The starting design is a nanobody modelled against LipB, a lipoyl(octanoyl) transferase from Alphaproteobacteria. All structures and outcomes here are computed, so every effect on binding is a prediction rather than a measurement.

Target sequence: MFWPAAGSAPVEWVVAEGLLGYDEAVAEMERRAGLIADGLAPERVWLVEHPPLYTAGTSAKDEDLIAPERFPVHRSGRGGQYTYHGPGQRVAYVMLDLKRREPDLRRFVAALEAWLIDTLDAFNVRGERREDRVGVWVRRPEKAPDAEDKIAAIGIRVRRWVSFHGISLNVEPDLAHFSGIVPCG

Starting nanobody: EVQLAESGGGLVEPGGSLRLSCAASGRTSGIDDMGWGRQAPGKQRELVATIFSDGDTYYVDSVKGRFTISRDNAKNTVYLQMNSLKPEDTAVYYCNAINDMGSGIQLSSWGQGTQVTVSS

Computed backbone of the complex, before any changes:
Amino acid sequence: MFWPAAGSAPVEWVVAEGLLGYDEAVAEMERRAGLIADGLAPERVWLVEHPPLYTAGTSAKDEDLIAPERFPVHRSGRGGQYTYHGPGQRVAYVMLDLKRREPDLRRFVAALEAWLIDTLDAFNVRGERREDRVGVWVRRPEKAPDAEDKIAAIGIRVRRWVSFHGISLNVEPDLAHFSGIVPCG
Amino acid sequence: EVQLAESGGGLVEPGGSLRLSCAASGRTSGIDDMGWGRQAPGKQRELVATIFSDGDTYYVDSVKGRFTISRDNAKNTVYLQMNSLKPEDTAVYYCNAINDMGSGIQLSSWGQGTQVTVSS
């Protein structure tokens, strides 16, 4: 599912230098996704970090924004509710053409979860999926027997069968910043 | 949820024509794109044609010039006119819709499929 049909052009992997502004990133990924849909640019995975900010997805509720003055709040076209981005969180914007793959958004999201789990395993971190919610979790039995933390979030939008937005992975987390929102609604 | 019901499949000789229909029902507000995919035995499902909300279309190369997609937005129905059919077109054809359900949730729905068999 994640891999394109044989003979497809390779996916371009780009790492942004330094911290990238959120509005700038959204404008660039939308521009690139449009070019990909028209066959005018290669598919891209774009690795970035942002300055501290909150984003409000398309299903975000006003009551879930607990401390609105803490960081800038950006509205986003991605699915989901509020989330936090900032230093120590790696973001991957995933711009892939689903026309070159099995065209199933649910399976595409599952493939992203599997990729994250494999990536975490390379760092000796066991990530897990949950059937009833999107994302990747780690168990925290030292906190409580059934405790868990969300180590990776997925928010994907598709337009003209091209994905954009993506995933976030907490590499060096500062979890105090999440206290300004109700994450993962 | 959106429910998709395909019709119009059947057995046809090479060179013949079929017209597939797909009616959407249920929570149909927010349907943006409608289209068709197909799955031949032992193969992955592939997109065949999509008609986007702005009326623009996509066709896989193997059907360009032979298949025509259209939609009737008032009926939430998409059609696939298939002309000059070849044995390679034999597959189960699935209707597809992409919905924006408001509140930012995007859904991809597939129908149950209708068999098209092209054989002499």

Numbering runs sequentially along each chain, not by an antibody scheme. The nanobody gathers framework Leu47, CDR2 Thr50, and CDR3 Asn96 and Ile98 around the target's loop residue Trp161. Next door, the target's Arg160 meets Phe52 and forms salt bridges with Asp54 and Asp56, while the binder's Tyr58 rests on the target's Lys99. In CDR3, Gln106 lies along the target strand at Arg157 and Val158, and framework Trp110 sits against the target's Pro103. Each candidate is built on, and compared with, the best design so far, which I call the template.

The first candidate, Y58E+G104S, is predicted to bind better. In CDR2, Glu58 gives up the tyrosine's packing on the target's Lys99 and pairs with Arg160, displacing Asp54 and Asp56 as its partner; Thr50 also loses its hydrogen bond to Trp161. In CDR3, Ser104 bonds to the backbone of the target's Ile154 and Ile156, and Gly102 and Gln106 gain main-chain bonds to the target's Gly80 and Ile156. The new charge pairing or the closer backbone fit could explain the gain. Both changes enter the template.

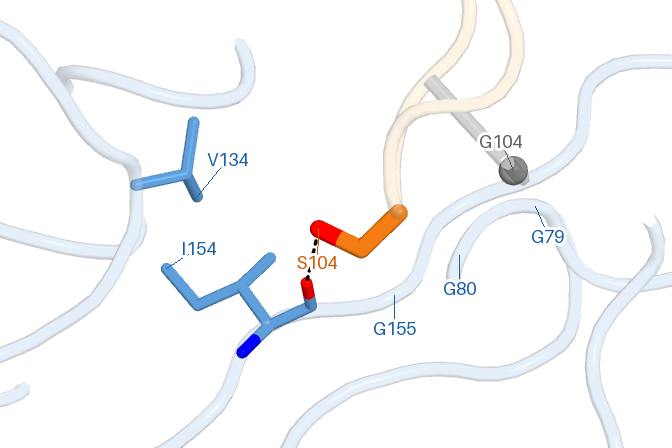
G104S near the target's Gly79, Gly80 and Ile154, with the old binder laid onto the new pose, the old residue gray, the new one orange and the target blue. Only one of the repeated predictions is pictured each time, with dashes for its possible hydrogen bonds; a bond that most other predictions lack is treated as absent in the text.

With F52I+G102P, the modelled interface deteriorates sharply, and no reliable pose emerges. Phe52 had offered a flat ring to the target's Arg160, which isoleucine cannot do. Gly102 had made backbone bonds to the target's Ser59 and Gly80, and proline both removes the amide hydrogen and restricts the loop.

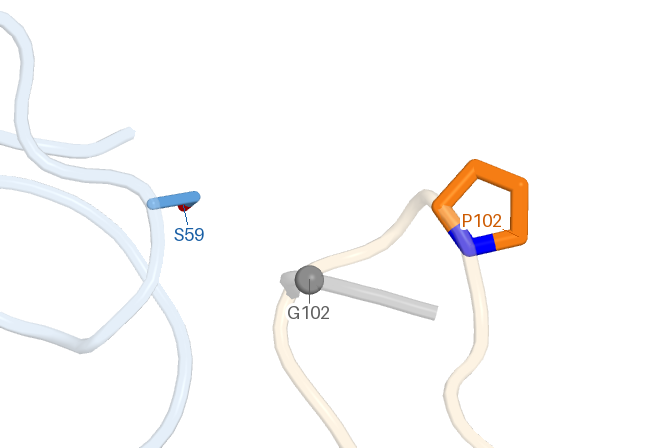
G102P beside the target's Ser59, overlaid on the template's pose.

T50W+E58W is predicted to bind far worse, and the model cannot place it confidently. Thr50 only grazed the target's Trp161, but that need not mean there is room for an indole. The tryptophan at 58 also forfeits the salt bridge to the target's Arg160.

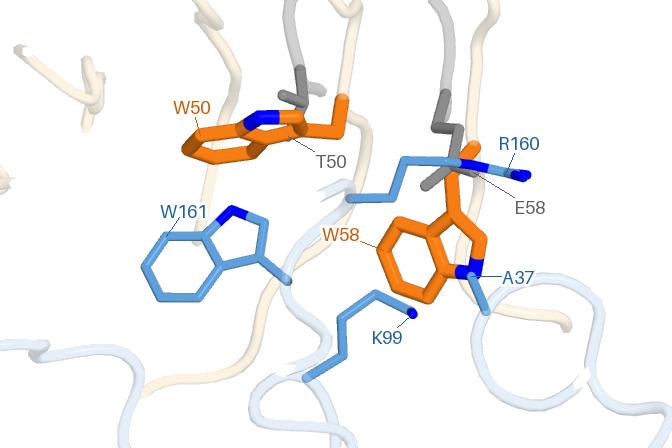
T50W+E58W with the target's Lys99, Arg160 and Trp161.

G102S+Q106N, both in CDR3, makes the modelled interface much worse, leaving the pose uncertain. Asparagine keeps the amide of Gln106 but is a carbon shorter, perhaps too short to lie over the target's Arg157 and reach the Val158 backbone. Serine may disfavor the turn that Gly102 adopts.

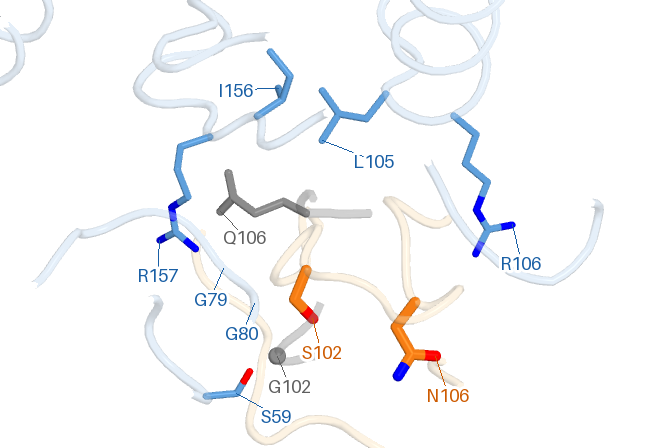
G102S+Q106N on the template's pose, near the target's Ser59, Gly80, Ile156 and Arg157.

Next comes T50R+D100E, for which predicted binding falls steeply. CDR3's Asp100 had formed a salt bridge with the target's Arg157, and glutamate keeps the charge at a longer reach. Arg50 would put a positive charge near the target's Trp161 and Arg160. With no dependable pose, I cannot tell which matters more.

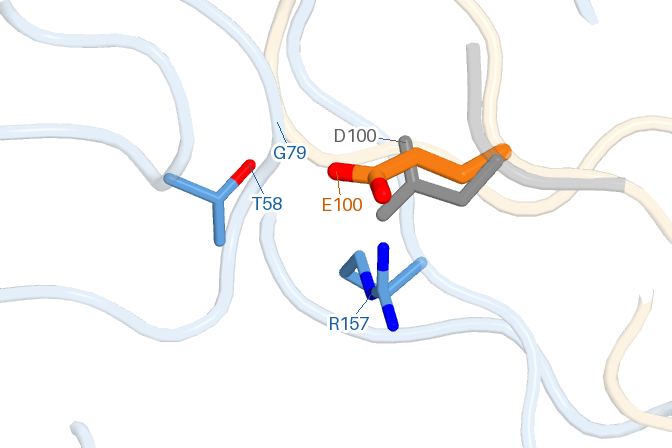
D100E near the target's Arg157, superposed on the template's pose.

The modelled interface deteriorates badly with F52W+S104I, which finds no settled position. Isoleucine lacks the hydroxyl of Ser104 and brings a branched side chain to where the binder's backbone meets the target's Ile156. Tryptophan keeps position 52 aromatic but may be too large beside the target's Arg160.

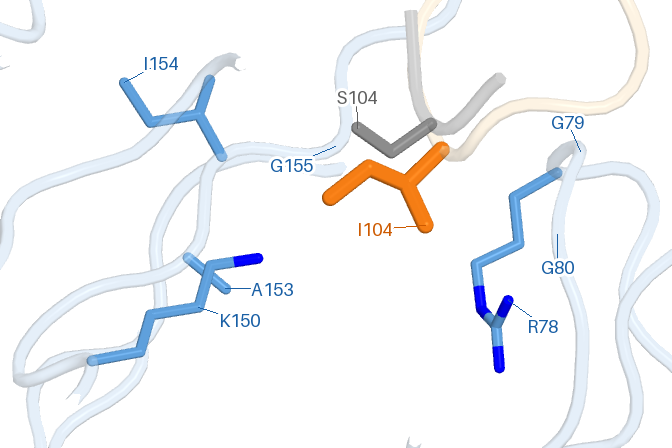
S104I among the target's Gly79, Gly80, Ile154 and Gly155.

I98W+Q106W is likewise predicted to bind much worse, without a trustworthy pose. Ile98 had fitted against the target's Val158 and Trp161, and Gln106 along the adjoining strand. Large rings probably overfill this shared patch, and Trp106 gives up the glutamine's amide as well.

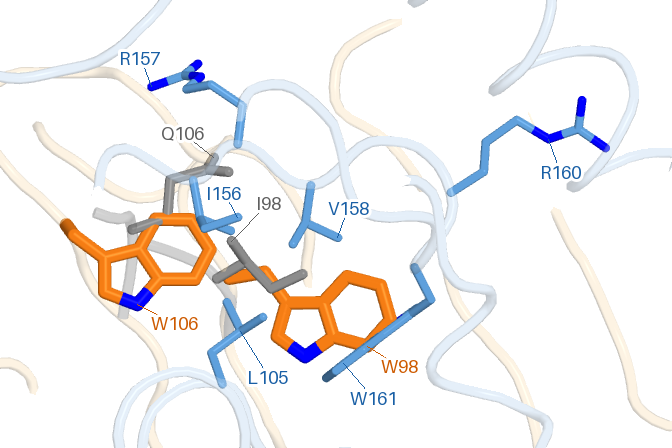
I98W+Q106W laid onto the template's pose, with the target's Arg157, Val158 and Trp161.

For S104H+S108K, predicted binding drops a long way and the placement becomes doubtful. Histidine again adds bulk where CDR3 runs close to the target strand. Ser108 had nestled against the target's helical Leu105 and bonded to its backbone, a short-range job that lysine is unlikely to do.

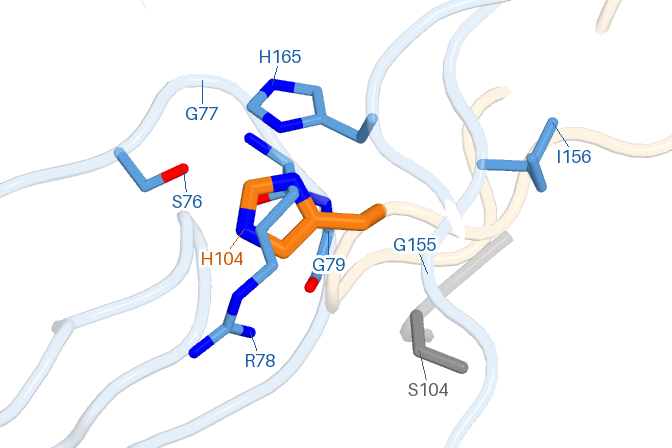
S104H overlaid on the template's pose, near the target's Arg78, Gly79 and Ile156.

N96S+D100V brings a large deterioration in the modelled interface, with no convincing pose. Asn96, at the base of CDR3, only brushed the target's Trp161. The more obvious loss is at 100, where valine cannot pair with the target's Arg157, though the changes are not tested apart.

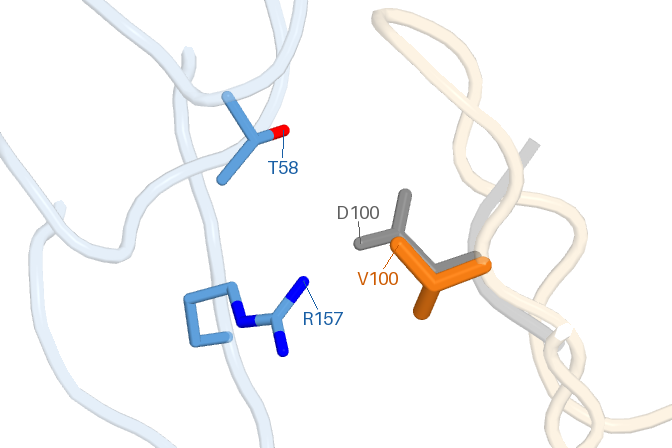
D100V by the target's Thr58 and Arg157, shown on the template's pose.

The pair N96Q+S109A is predicted to bind far worse, and its pose is unresolved. Asn96 and Ser109 made only glancing contact with the target's Trp161 and Arg106, respectively, so the contacts do not explain the result.

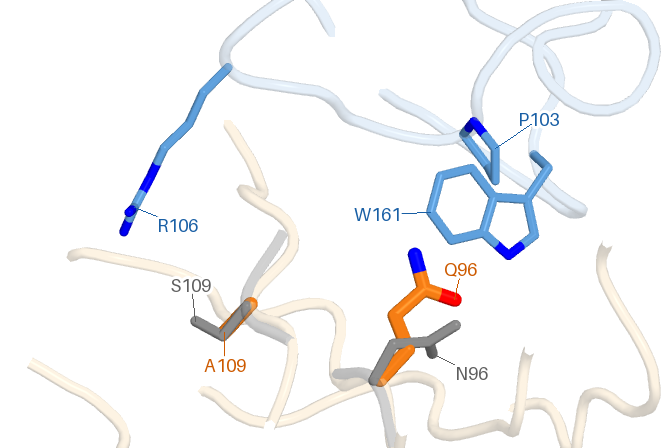
N96Q+S109A superposed on the template's pose, with the target's Pro103, Arg106 and Trp161.

With N96F+Q106V, the modelled interface worsens greatly and again has no reliable arrangement. Valine could in principle keep the main-chain pairing with the target's Ile156, but it has no amide for the Val158 backbone. Phenylalanine adds considerable bulk beside the target's Trp161.

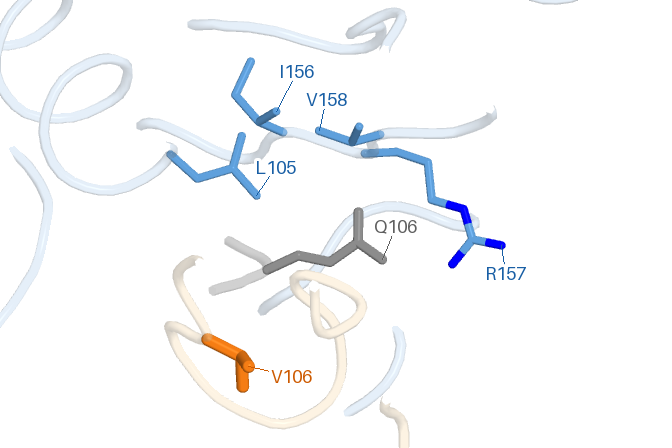
Q106V with the target's Ile156, Arg157 and Val158.

S103D+I105L, in the middle of CDR3, improves the modelled interface. Ser103 had a backbone bond to the target's Gly80, whereas Asp103 only skims Ser59, Gly80 and Gln81. The binder's Leu105 keeps the isoleucine's packing on the target's Val134 but not on Val109 or Ile156. The bonds from Gly102 to the target's Gly80 and from Ser104 to Ile154 also go. These losses do not account for the gain, although an added acid may suit this arginine-rich face. Both changes are carried forward.

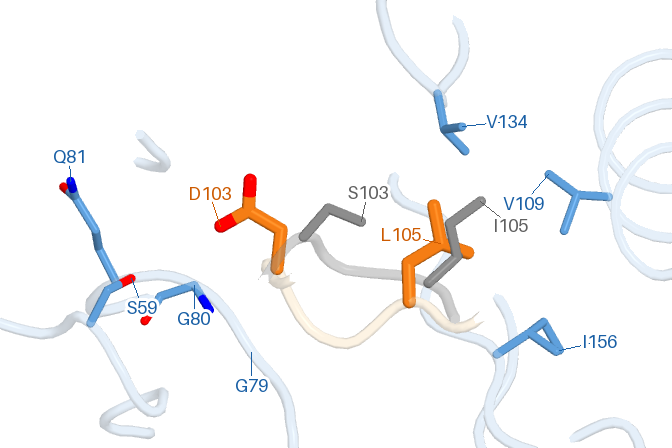
S103D+I105L with the target's Ser59, Gly80, Val109, Val134 and Ile156.

F52L+L107P is predicted to bind worse. Leu52 still packs on the target's Arg160, and CDR3's Pro107 retains the leucine's contacts with the helix at Arg106 and Val109, adding the target's Leu105. But the pose shifts, bringing the binder's Asp32 and Asp33 to the target's Arg159. CDR3 loses its packing on Val134 and its hydrogen bonds from Gln106 and Ser108 to the target's Val158 and Leu105. The new contacts apparently do not make up for that.

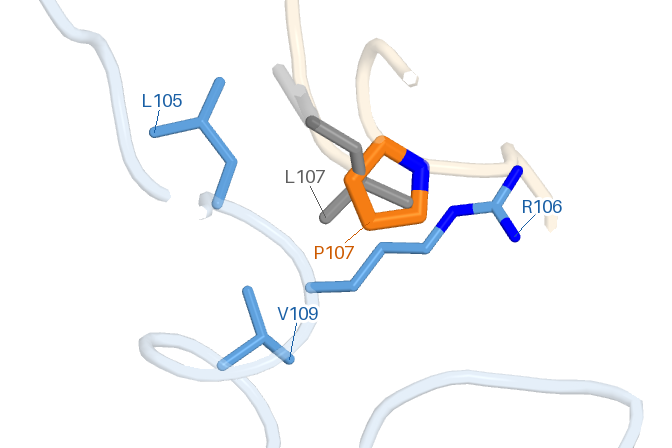
L107P against the target's Leu105, Arg106 and Val109.

The CDR2 combination T50L+F52K makes the modelled interface far worse, with no credible pose. Lysine replaces the ring that lay on the target's Arg160 with a like charge, which is probably repulsive. Leucine is another larger residue at 50, beside the target's Trp161.

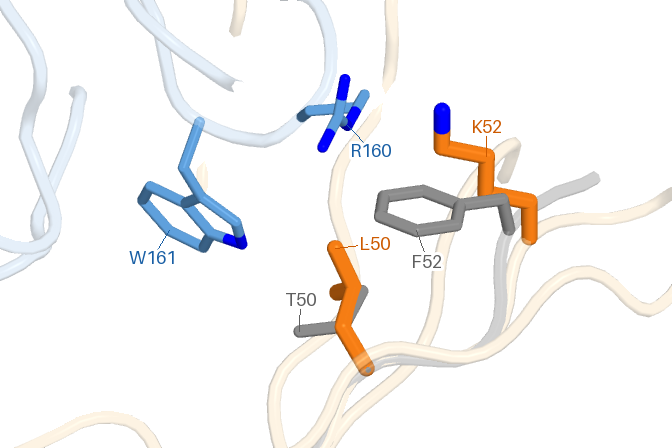
T50L+F52K on the template's pose, beside the target's Arg160 and Trp161.

T50Y+L107Q is predicted to bind much worse. Here Tyr50 does pack on the target's Trp161 and hydrogen-bonds to it, more than the threonine did. Gln107, however, hardly reaches the helix that Leu107 covered, Ile98 leaves the target's Val158, and Ser108 loses its bond to the target's Leu105. I infer that the extra CDR2 contact is worth less than a well-seated CDR3.

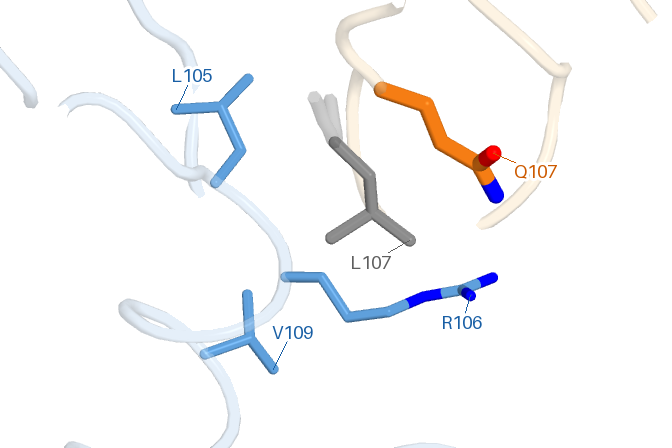
L107Q beside the target's Leu105, Arg106 and Val109.

Under D100G+L105R, the modelled interface deteriorates severely and the pose is indeterminate. Glycine removes the salt bridge to the target's Arg157, while arginine brings a charge to the hydrophobic contact with the target's Val134. Both make the binder more positive against an already basic surface.

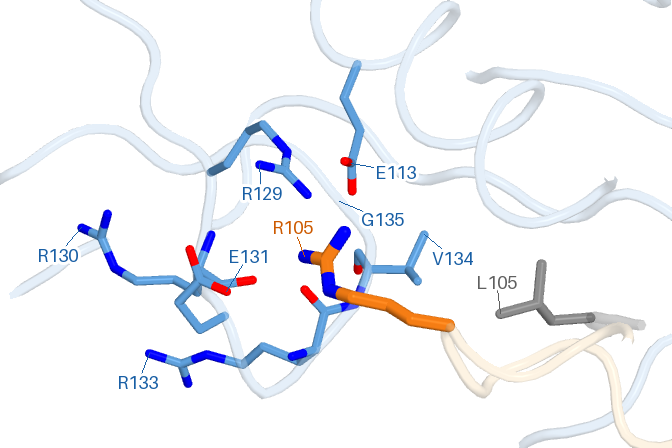
L105R laid onto the template's pose, near the target's Arg130, Arg133 and Val134.

S104G+S109A is predicted to bind better and becomes the template. The restored Gly104 keeps the backbone pairing with the target's Ile156 and adds one with Gly79, plausibly because it can approach more closely without a side chain. Ala109 has no steady contact where serine had grazed the target's Arg106. Alanine is evidently acceptable here, which casts suspicion on N96Q in the earlier pairing.

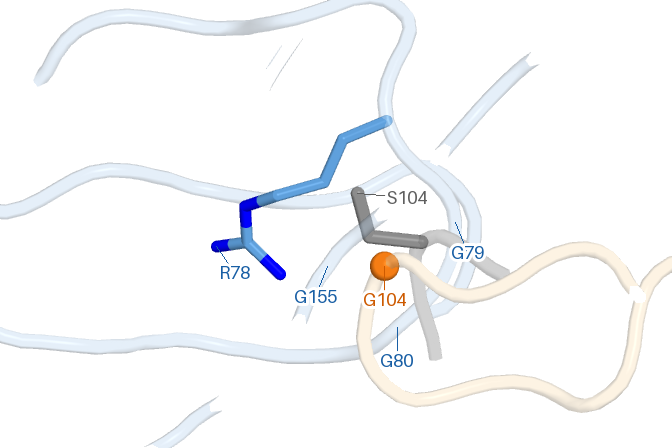
S104G with the target's Arg78, Gly79, Gly80 and Gly155.

E58Y+N99T is predicted to bind far worse. Tyr58 returns to the target's Lys99, Asp54 and Asp56 regain Arg160, and Thr50 bonds to Trp161 again, much as at the start. Meanwhile Ile98, Gly104 and the binder's Leu105 lose their hold on the target's Val158, Ile156 and Val134, respectively. This suggests that Glu58 favors a pose that seats CDR3. Yet position 99, with no steady contact as either residue, could also be reshaping that loop.

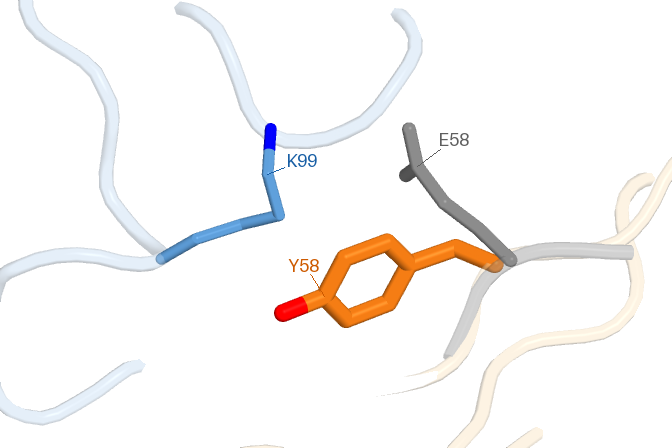
E58Y beside the target's Lys99, with the old binder laid onto the new pose.

The best design overall is therefore the template obtained with S104G+S109A, which differs from the start by Y58E+S103D+I105L+S109A. It is predicted to bind far better than the starting nanobody, and its modelled interface is confident.

Final nanobody: EVQLAESGGGLVEPGGSLRLSCAASGRTSGIDDMGWGRQAPGKQRELVATIFSDGDTEYVDSVKGRFTISRDNAKNTVYLQMNSLKPEDTAVYYCNAINDMGDGLQLSAWGQGTQVTVSS

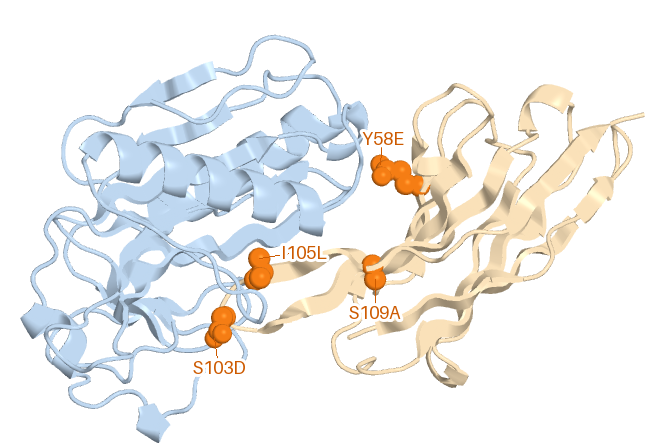
The whole final complex, with the target pale blue, the binder pale orange and the side chains that differ from the start as orange spheres.

On this target, the predictions favor a CDR3 that lies closely along the strand from Ile156 to Val158. The binder's Gly104 and Gln106 supply the backbone pairing, and the glutamine also covers Arg157 and bonds to Val158. Hydrophobic binder residues flank that pairing: Ile98 against the target's Leu105, Val158 and Trp161, leucine at 105 on Val134, and Leu107 on the helix at Arg106 and Val109. The small, polar Ser108 reaches the backbone of the target's Leu105, and framework Leu47 and Trp110 enclose the target's Pro103 and Trp161.

The target's arginines are best met with acids: Glu58 for Arg160, supported by the ring of Phe52, Asp100 for Arg157, and Glu1 for Arg106. The predictions disfavor added positive charge, anything larger than threonine at binder position 50 or serine at 104, and proline or glutamine at 107. Candidates replacing Phe52, Asn96, Asp100, Gly102 or Gln106 all fare worse too. Since every change came with a partner, these preferences are inferences, but the recurring lesson is to avoid gaining contacts elsewhere at the cost of CDR3's fit.